# Tuning a minibinder for a Larkinella 4'-phosphopantetheinyl transferase superfamily protein

The target is a 4'-phosphopantetheinyl transferase superfamily protein from Larkinella.

Target sequence: MSSWEKEPLIQIVSAPLGDRWSDQLCHSYLEQIPVSFHSKLNAYRHWADKQRSLIGRLLLAKILHRYHFPESTLEQVKIGRYGKPAIGPGFSFNIAHSFDRIVCVGSRIVDVGIDIEWIRPIDFSDFESVMSPAQWQHITHSPEPVTEFWRHWTVKEAIAKADGRGIGLPLATISIESTTATLDHQHWHVAKLDYWAGYCSYLATNRQIEPALIDVEEYHFG

Starting binder sequence: RRRRSEEDRRLRRRFREELEELYERIQREGSNNEEVFEEFIREFVSIIEKYADHFGDDNLLIRRIGSFLDDSSINDSLSGLARLIKEIIEFLKR

Predicted complex (target, then binder):
Amino acid sequence: MSSWEKEPLIQIVSAPLGDRWSDQLCHSYLEQIPVSFHSKLNAYRHWADKQRSLIGRLLLAKILHRYHFPESTLEQVKIGRYGKPAIGPGFSFNIAHSFDRIVCVGSRIVDVGIDIEWIRPIDFSDFESVMSPAQWQHITHSPEPVTEFWRHWTVKEAIAKADGRGIGLPLATISIESTTATLDHQHWHVAKLDYWAGYCSYLATNRQIEPALIDVEEYHFG
Amino acid sequence: RRRRSEEDRRLRRRFREELEELYERIQREGSNNEEVFEEFIREFVSIIEKYADHFGDDNLLIRRIGSFLDDSSINDSLSGLARLIKEIIEFLKR
């Protein structure tokens, strides 16, 4: 038996943003990330944006290690089908963040997408094009319209990211029914992630997944 | 009751125009050498942050762009960056 344990079907990893890192610590983390990313990361003016983005890459490295990929694999991230980032054929991953939380999901065989949103009041009029008329009726007549808005938004974003067609995908065309959703006649499965208080988070998958097959780990950098 | 402000439409047009200019420069000067890619990616991030500051955190456009920005390297190739810029431009036209 090799040293490898059975790989999870789906791995989720998360980390808080934490306090601002010293320049020395930030530099030491940058050294763990391919040089091709340094210009993007150093172009951020706001420390939180830079640190959030760097944490996202560090989390991806944790997933790659969990799946026993070589150390050089981060250098090989390429745009896959439909422009979705990918690591060679057969590995699906996705990074999301909101406020103080960064998450990353990966799988060898399941198409995955993840989204996370800090729950807060929002002006629905700014988002008219995101929901169908029927969905707006459901949201506005809900006992908790803000919560229902974030659920719909987060599910749609997770599916759009799993689909990989990018920012132009019309979110209003995604129909949602409890734990399933439909986009362009394709069925998606959605699972609520209840690990981060104050956040709405969802996993989208291209097939139904037993919860026991999803591994979730927390990391802290700093 | 803020449906659309004239200022928001003007900012949206300026944002699109800056991205179109960047896209055109990438198409003319396309090269996979590291220095050229680094210059373009810095300019792209600068544009995104500038307009995120103008529109605010809860603007639909900013939310959609933000949803995709940290997902990838934006590829370490100019073709990947150009593809993302083109997608944002098309979204801005709606």

Every structure and binding outcome here is a computed prediction, not a measurement.

## 1. Arg64→Phe and Glu87→Ala

After Arg64→Phe and Glu87→Ala, how well does this binder bind? It is predicted to bind far less well than the starting design, which remains the reference, the best design so far.

Arg64, in the binder's third helix, forms a salt bridge with target Glu157, hydrogen-bonds to the Ile167 backbone and lies against Trp153, Ile167 and Leu171. Binder Glu87, in the fourth helix, only grazes the target. The candidate cannot be placed reliably on the target. Phenylalanine can make neither of arginine's polar links, a likely cause, although the two mutations are not tested separately.

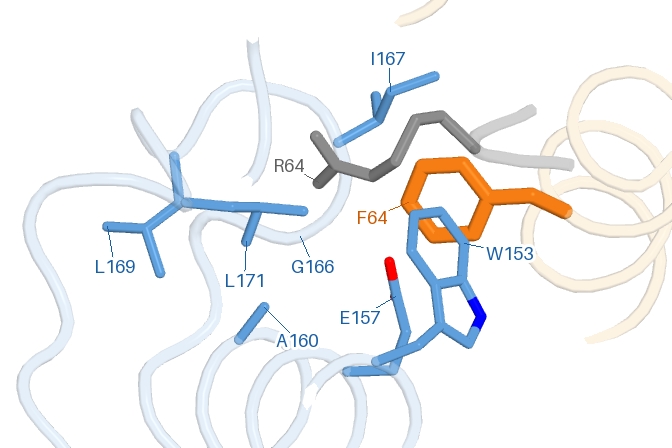
Arg64→Phe, with the old side chain in gray, the new one in orange and target residues including Trp153, Glu157 and Ile167 in blue. Each close-up shows one of several predicted models, with close polar atoms joined by dashes; a bond that most other predictions lack is treated as absent in the text.

## 2. Arg63→Asn and Ile65→His

Do Arg63→Asn and Ile65→His hurt binding? Yes, predicted binding suffers greatly, and neither is kept.

On the binder's third helix, Arg63 pairs with target Glu117 and rests against Phe127 and Trp153, while binder Ile65 meets target Ile167. No dependable bound arrangement emerges for the candidate. Losing the long, positive side chain could be responsible, as could making a hydrophobic contact more polar.

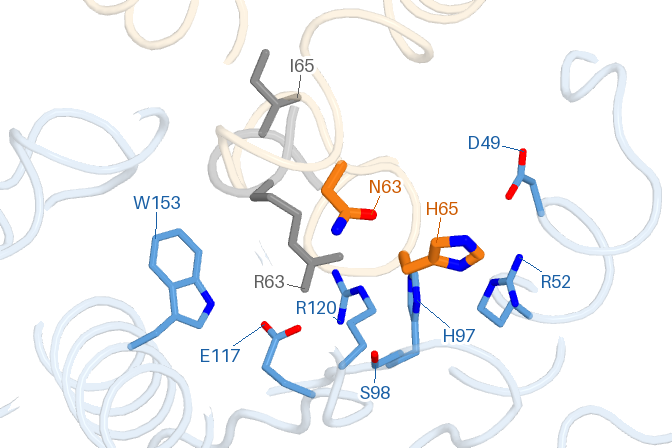
Arg63→Asn and Ile65→His, overlaid on the reference's pose, near target His97, Glu117, Arg120 and Trp153.

## 3. Glu49→Gln

How does Glu49→Gln change affinity for the target? It probably leaves the modelled affinity unchanged, so the reference stands.

Glu49, in the binder's second helix, lies against target Tyr44 and Arg45 and hydrogen-bonds to the Arg45 backbone, but sits near the target's similarly charged Asp49. Glutamine keeps those contacts and replaces the repulsion with a hydrogen bond. The tidier chemistry brings no clear advantage.

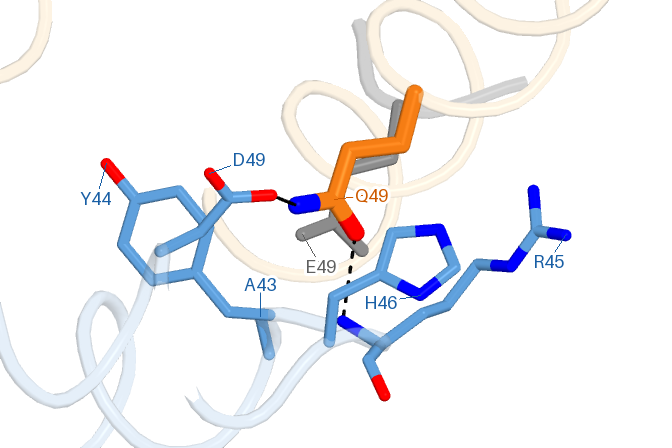
Glu49→Gln beside target Tyr44, Arg45 and Asp49.

## 4. Asn75→Lys and Asp76→Asn

If a candidate with Asn75→Lys and Asp76→Asn were built, would it beat the reference? Probably not; it is predicted to fall far short and is set aside.

In the loop after the binder's third helix, Asn75 brushes target Val77, Lys78 and Ile79, and binder Asp76 touches target Ser36. Both mutations make the loop more positive, which may be unwelcome near target Lys78. With no trustworthy pose for the candidate, that remains a guess.

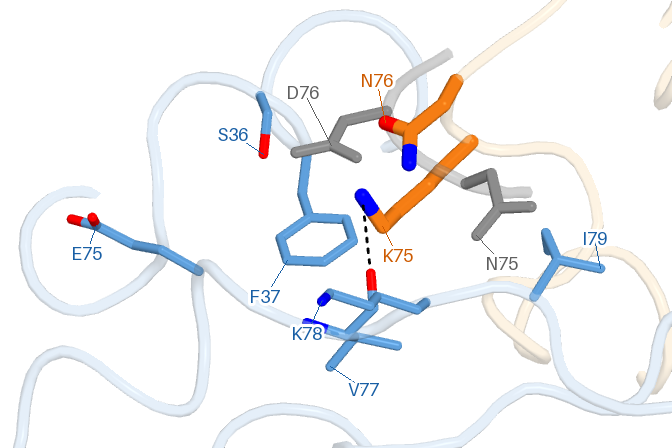
Asn75→Lys and Asp76→Asn near target Ser36, Val77, Lys78 and Ile79.

## 5. Glu49→Ala

Is binding lost with Glu49→Ala? Yes, predicted binding declines, and the reference keeps its glutamate.

Alanine makes no lasting contact from this second-helix position, giving up the packing with target Tyr44 and Arg45 and the backbone hydrogen bond. Elsewhere, binder Ser67 switches from target Glu157 to Lys161. Since glutamine is tolerated, reach seems to matter more here than negative charge.

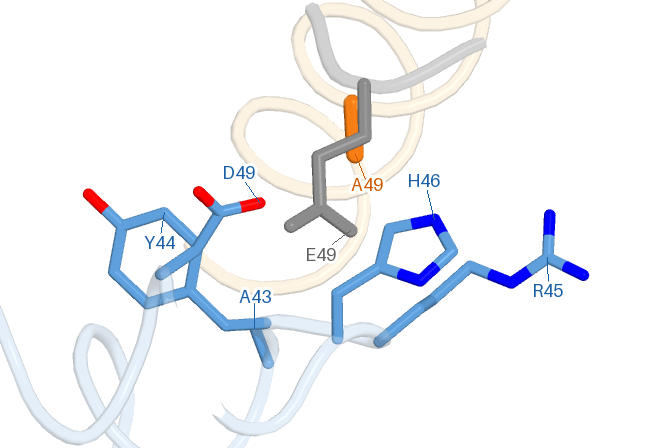
Glu49→Ala with target Tyr44, Arg45, His46 and Asp49.

## 6. Asn59→Trp and Ser67→His

Is the candidate with Asn59→Trp and Ser67→His worth pursuing? No, it is computed to bind far worse and is dropped.

The binder's loop residue Asn59 skims target Phe127, and tryptophan finds no stable partner. In the third helix, Ser67 hydrogen-bonds to target Glu157, whereas histidine bonds to target Lys161 and the His97 backbone. Meanwhile, binder Asp58, Arg63 and Asp70 lose some packing. The larger side chains may unsettle their neighbours, but neither can be blamed alone.

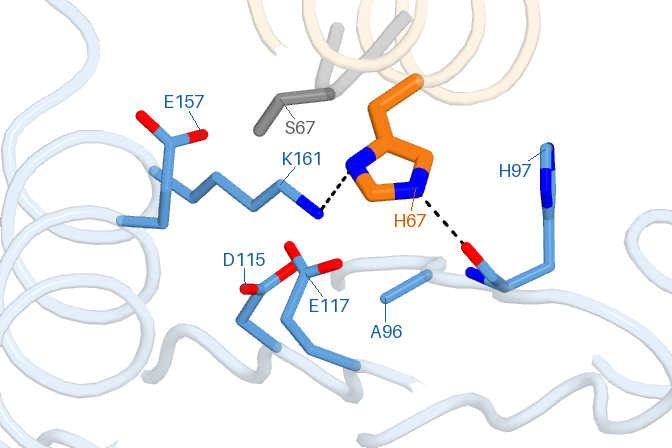
Ser67→His among target His97, Glu157 and Lys161.

## 7. Asp71→Asn

After Asp71→Asn, how well does the binder bind? Better than before, the prediction says, and this candidate becomes the reference.

At the end of the binder's third helix, both side chains hydrogen-bond to target Asn94 and the Ile95 backbone. Aspartate leans on target Lys161, while asparagine leans on Ile95. A neutral amide may suit this site because it can both donate and accept hydrogen bonds and costs less to remove from water.

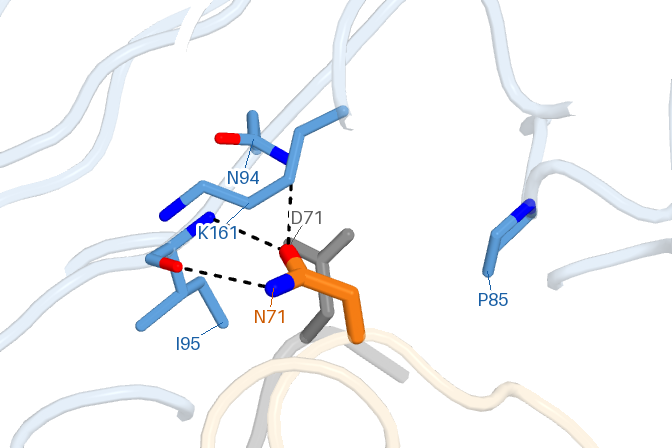
Asp71→Asn with target Pro85, Asn94, Ile95 and Lys161.

## 8. Ile74→Ala

Does Ile74→Ala hurt binding? No, predicted binding is essentially unchanged, and the reference stays as it is.

In the new reference, this binder loop residue has no persistent target contact, and neither does alanine, so trimming it seems to cost little. The pose shifts and adds contacts, including a salt bridge from binder Asp53 to target Arg45, without a net benefit.

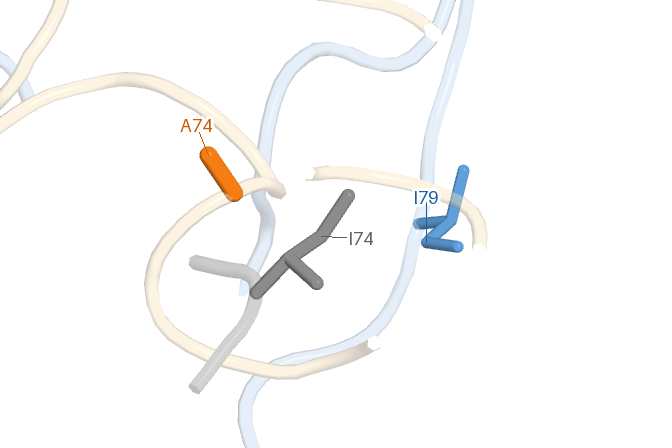
Ile74→Ala near target Ile79.

## 9. Arg94→Tyr

What does Arg94→Tyr do to affinity? It is expected to leave it about the same, and is not carried forward.

The binder's last residue only just reaches target Gly168, and tyrosine makes no consistent contact. Binder Glu49 gains a salt bridge with target Arg45, but the terminal side chain itself appears to contribute little.

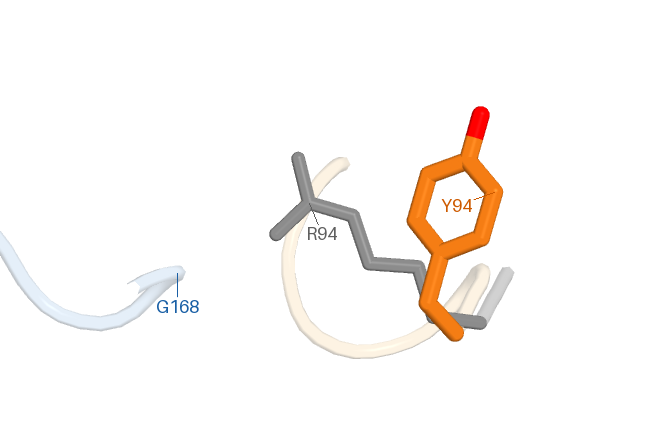
Arg94→Tyr near target Gly168.

## 10. Val45→Ala and Arg63→His

Would a binder carrying Val45→Ala and Arg63→His outdo the reference? Probably not; its computed binding is far weaker, and both mutations are discarded.

Val45, in the binder's second helix, covers target Ala43 and Tyr44, but alanine reaches only Ala43. Histidine at binder position 63 meets target Trp153 and loses the salt bridge to Glu117, as fits a shorter, mostly neutral side chain. Either loss, or both, could explain the result.

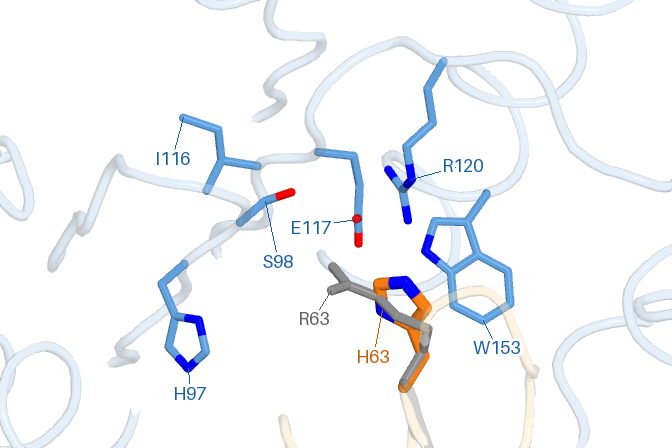
Arg63→His beside target Glu117, Arg120 and Trp153.

## 11. Glu87→His

Is binding lost with Glu87→His? No, it is predicted to be preserved, though without a gain that would replace the reference.

From the binder's fourth helix, glutamate grazes target Ile167, whereas histidine settles against Tyr82. Binder Phe68 gains contact with target Gly83, and binder Arg64 loses contact with target Trp153. These small exchanges may cancel out.

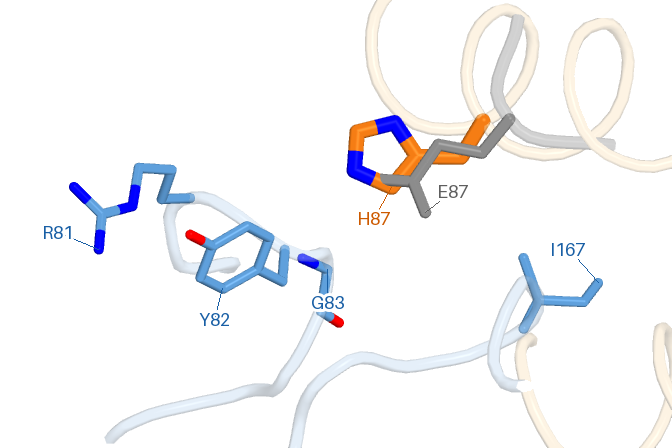
Glu87→His near target Tyr82, Gly83 and Ile167.

## 12. Arg63→Phe

Is the Arg63→Phe candidate worth pursuing? No, it is predicted to bind worse, so the reference holds.

From the binder's third helix, phenylalanine nestles among target Arg120, Ile122, Phe127, Trp150 and Trp153. It removes a positive charge near target Arg120, but also the salt bridge with Glu117. Even broad aromatic packing apparently fails to make up for that charge pair.

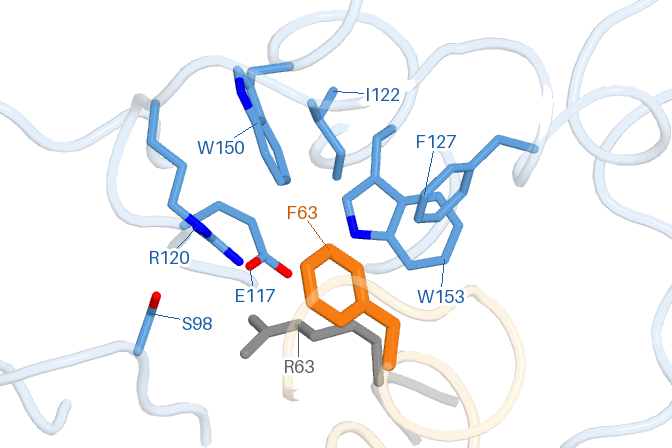
Arg63→Phe among target Glu117, Phe127, Trp150 and Trp153.

## 13. Arg63→Lys and Ser73→Leu

How do Arg63→Lys and Ser73→Leu change affinity? They raise the predicted affinity, and both join Asn71 in a new reference.

Lysine keeps the third helix's salt bridge to target Glu117, still near Arg120, and adds packing against Phe127, Trp150 and Trp153. In the binder's following loop, Ser73 touches only target Val77, while leucine reaches into a largely hydrophobic pocket of Phe37, Arg57, Val77, Pro85 and Phe93. Both changes look useful, but the credit cannot be divided between them.

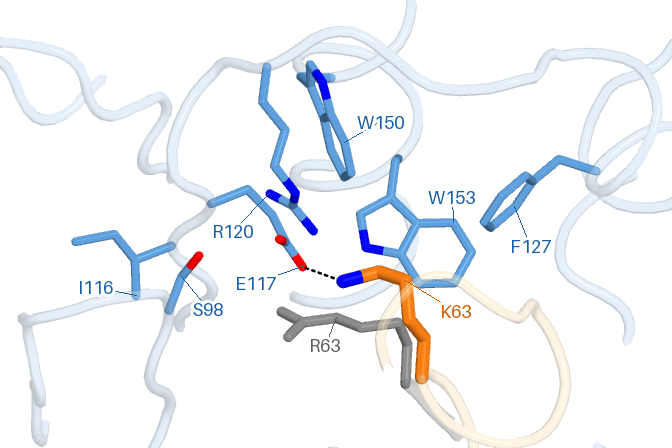
Arg63→Lys with target Glu117, Arg120, Phe127, Trp150 and Trp153.

## 14. Phe68→Tyr and Asn75→Pro

Assuming a candidate with Phe68→Tyr and Asn75→Pro were built, would it beat the reference? Probably not; it is expected to bind far less well, and neither mutation stays.

Tyrosine in the binder's third helix keeps the contact with target Ile167 and adds Gly166. In the loop, binder Asn75 touches target Ser36 and hydrogen-bonds to the backbones of Glu75 and Val77, while proline merely brushes Ile79. Neighbouring binder residues Leu73 and Asp76 also lose packing. Rigid and unable to donate a hydrogen bond, proline may distort the loop, though a cost from tyrosine cannot be excluded.

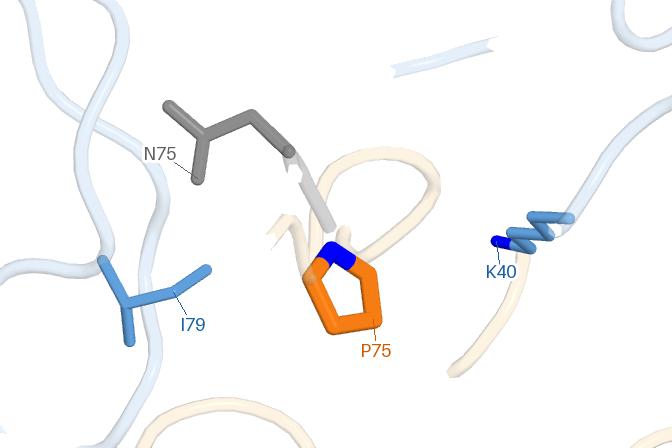
Asn75→Pro near target Lys40 and Ile79, with the old binder overlaid on the new pose.

## 15. Leu73→Tyr

Does Leu73→Tyr cost any binding? No, modelled binding is about the same, and the reference retains leucine.

Tyrosine gives up this binder loop's hold on the pocket around target Phe37, Pro85 and Phe93, keeping only a glancing contact with Arg57. The contacts do not explain the even outcome, which cautions against treating leucine's packing as essential.

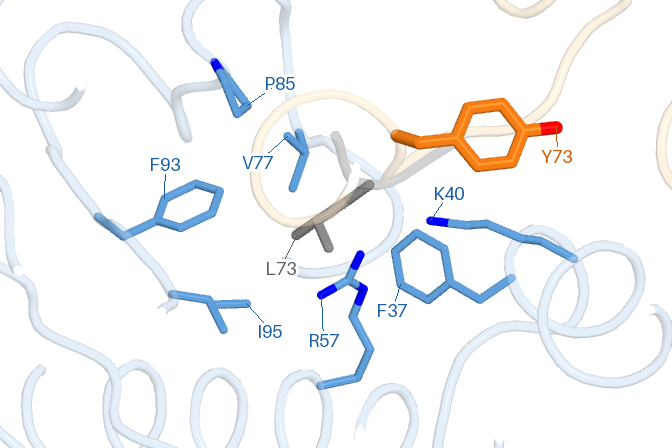
Leu73→Tyr with target Phe37, Arg57, Val77, Pro85 and Phe93.

## 16. Gly66→Phe and Ile74→Leu

Are Gly66→Phe and Ile74→Leu worth pursuing together? Not for binding, which is predicted to be unchanged, so neither is adopted.

Gly66, in the binder's third helix, has no regular partner, and phenylalanine only skims target Tyr44, Asp49 and His97. In the binder loop, Leu74 rests on target Lys40, which isoleucine grazes along with Ser36 and Phe37. There seems to be room for the ring, but little for it to grip.

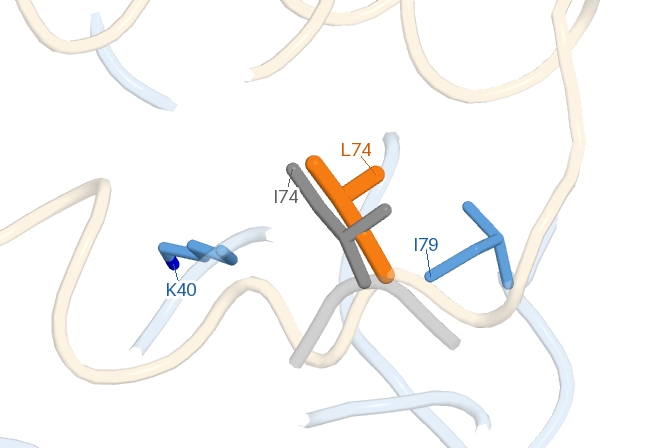
Ile74→Leu near target Lys40 and Ile79.

## 17. Gly80→Pro

After Gly80→Pro, how well does the binder bind? It is expected to do about as well as before, leaving the reference in place.

Neither residue holds a target contact from this position in the binder's fourth helix. Proline often disrupts helices, but may be tolerated this close to the helix's start. New hydrogen bonds from binder Glu49 and Asp53 to target His46 bring no evident gain.

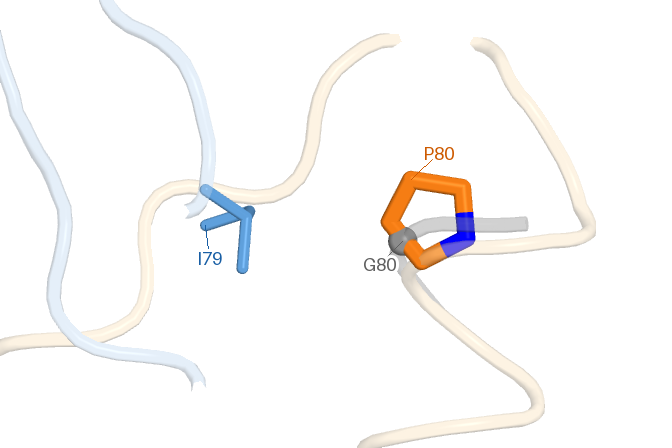
Gly80→Pro near target Ile79.

## 18. Glu49→Arg and Leu73→Tyr

Do Glu49→Arg and Leu73→Tyr hurt binding? No, computed binding is essentially unchanged, and the reference is retained.

Arginine in the binder's second helix turns the repulsion with target Asp49 into a salt bridge and still touches His46, but loses the contacts with Tyr44 and the Arg45 backbone. In the loop, binder Tyr73 this time hydrogen-bonds to target Ser36 and lies against Phe37 and Val77, without leucine's other pocket contacts. The gains and losses plausibly balance.

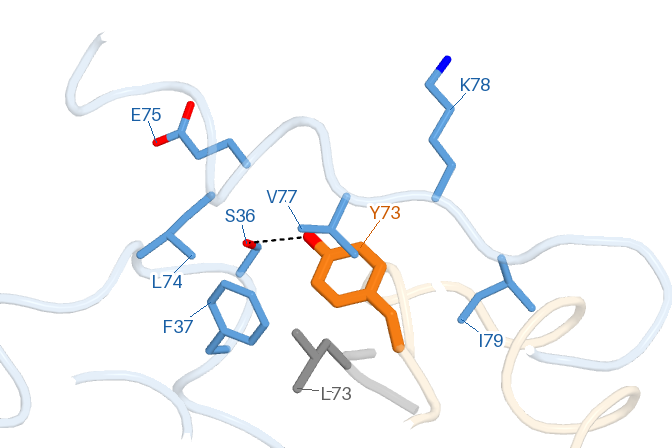
Leu73→Tyr beside target Ser36, Phe37 and Val77.

## What this target wants from a binder

The best design is candidate 13, which carries Arg63→Lys, Asp71→Asn and Ser73→Leu and is predicted to bind far better than the starting design.

Final binder sequence: RRRRSEEDRRLRRRFREELEELYERIQREGSNNEEVFEEFIREFVSIIEKYADHFGDDNLLIKRIGSFLDNSLINDSLSGLARLIKEIIEFLKR

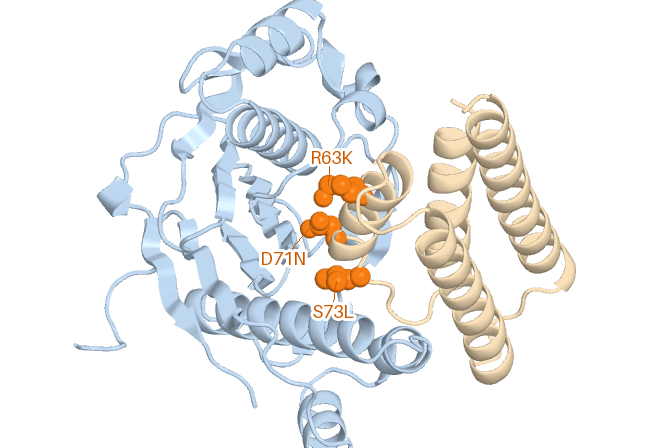
The whole final complex, with the target in pale blue, the binder in pale orange and the side chains that differ from the start as orange spheres.

The predictions favor an interface centred on the binder's third helix. Position 63 does best with a long, positive side chain that reaches target Glu117, and binder Arg64 appears to serve target Glu157 similarly. Asparagine is favored over aspartate at binder position 71, beside target Asn94 and Ile95. The binder's small Ser67 bonds to target Glu157, its Leu60 covers target Phe127, Val130 and Trp153, and its hydrophobic Ile65, Phe68 and Phe91 gather around target Ile167.

On the binder's second helix, the modelled interface uses Val45 for hydrophobic packing and prefers a long polar side chain at position 49, with no clear charge preference. In the binder loop, Asn75 bonds to the target's backbone and Leu73 fills a pocket, although tyrosine fares about as well. The mutations at binder positions 66, 74, 80 and 94, and histidine at 87, make little predicted difference.

The predictions argue most directly against removing the charge at binder position 63 or cutting position 49 down to alanine. Paired mutations also suggest caution about replacing Arg64, shrinking Val45, enlarging Ser67 or changing Asn75. Overall, they favor preserving the central salt bridges and hydrogen bonds, and adding packing only where those survive.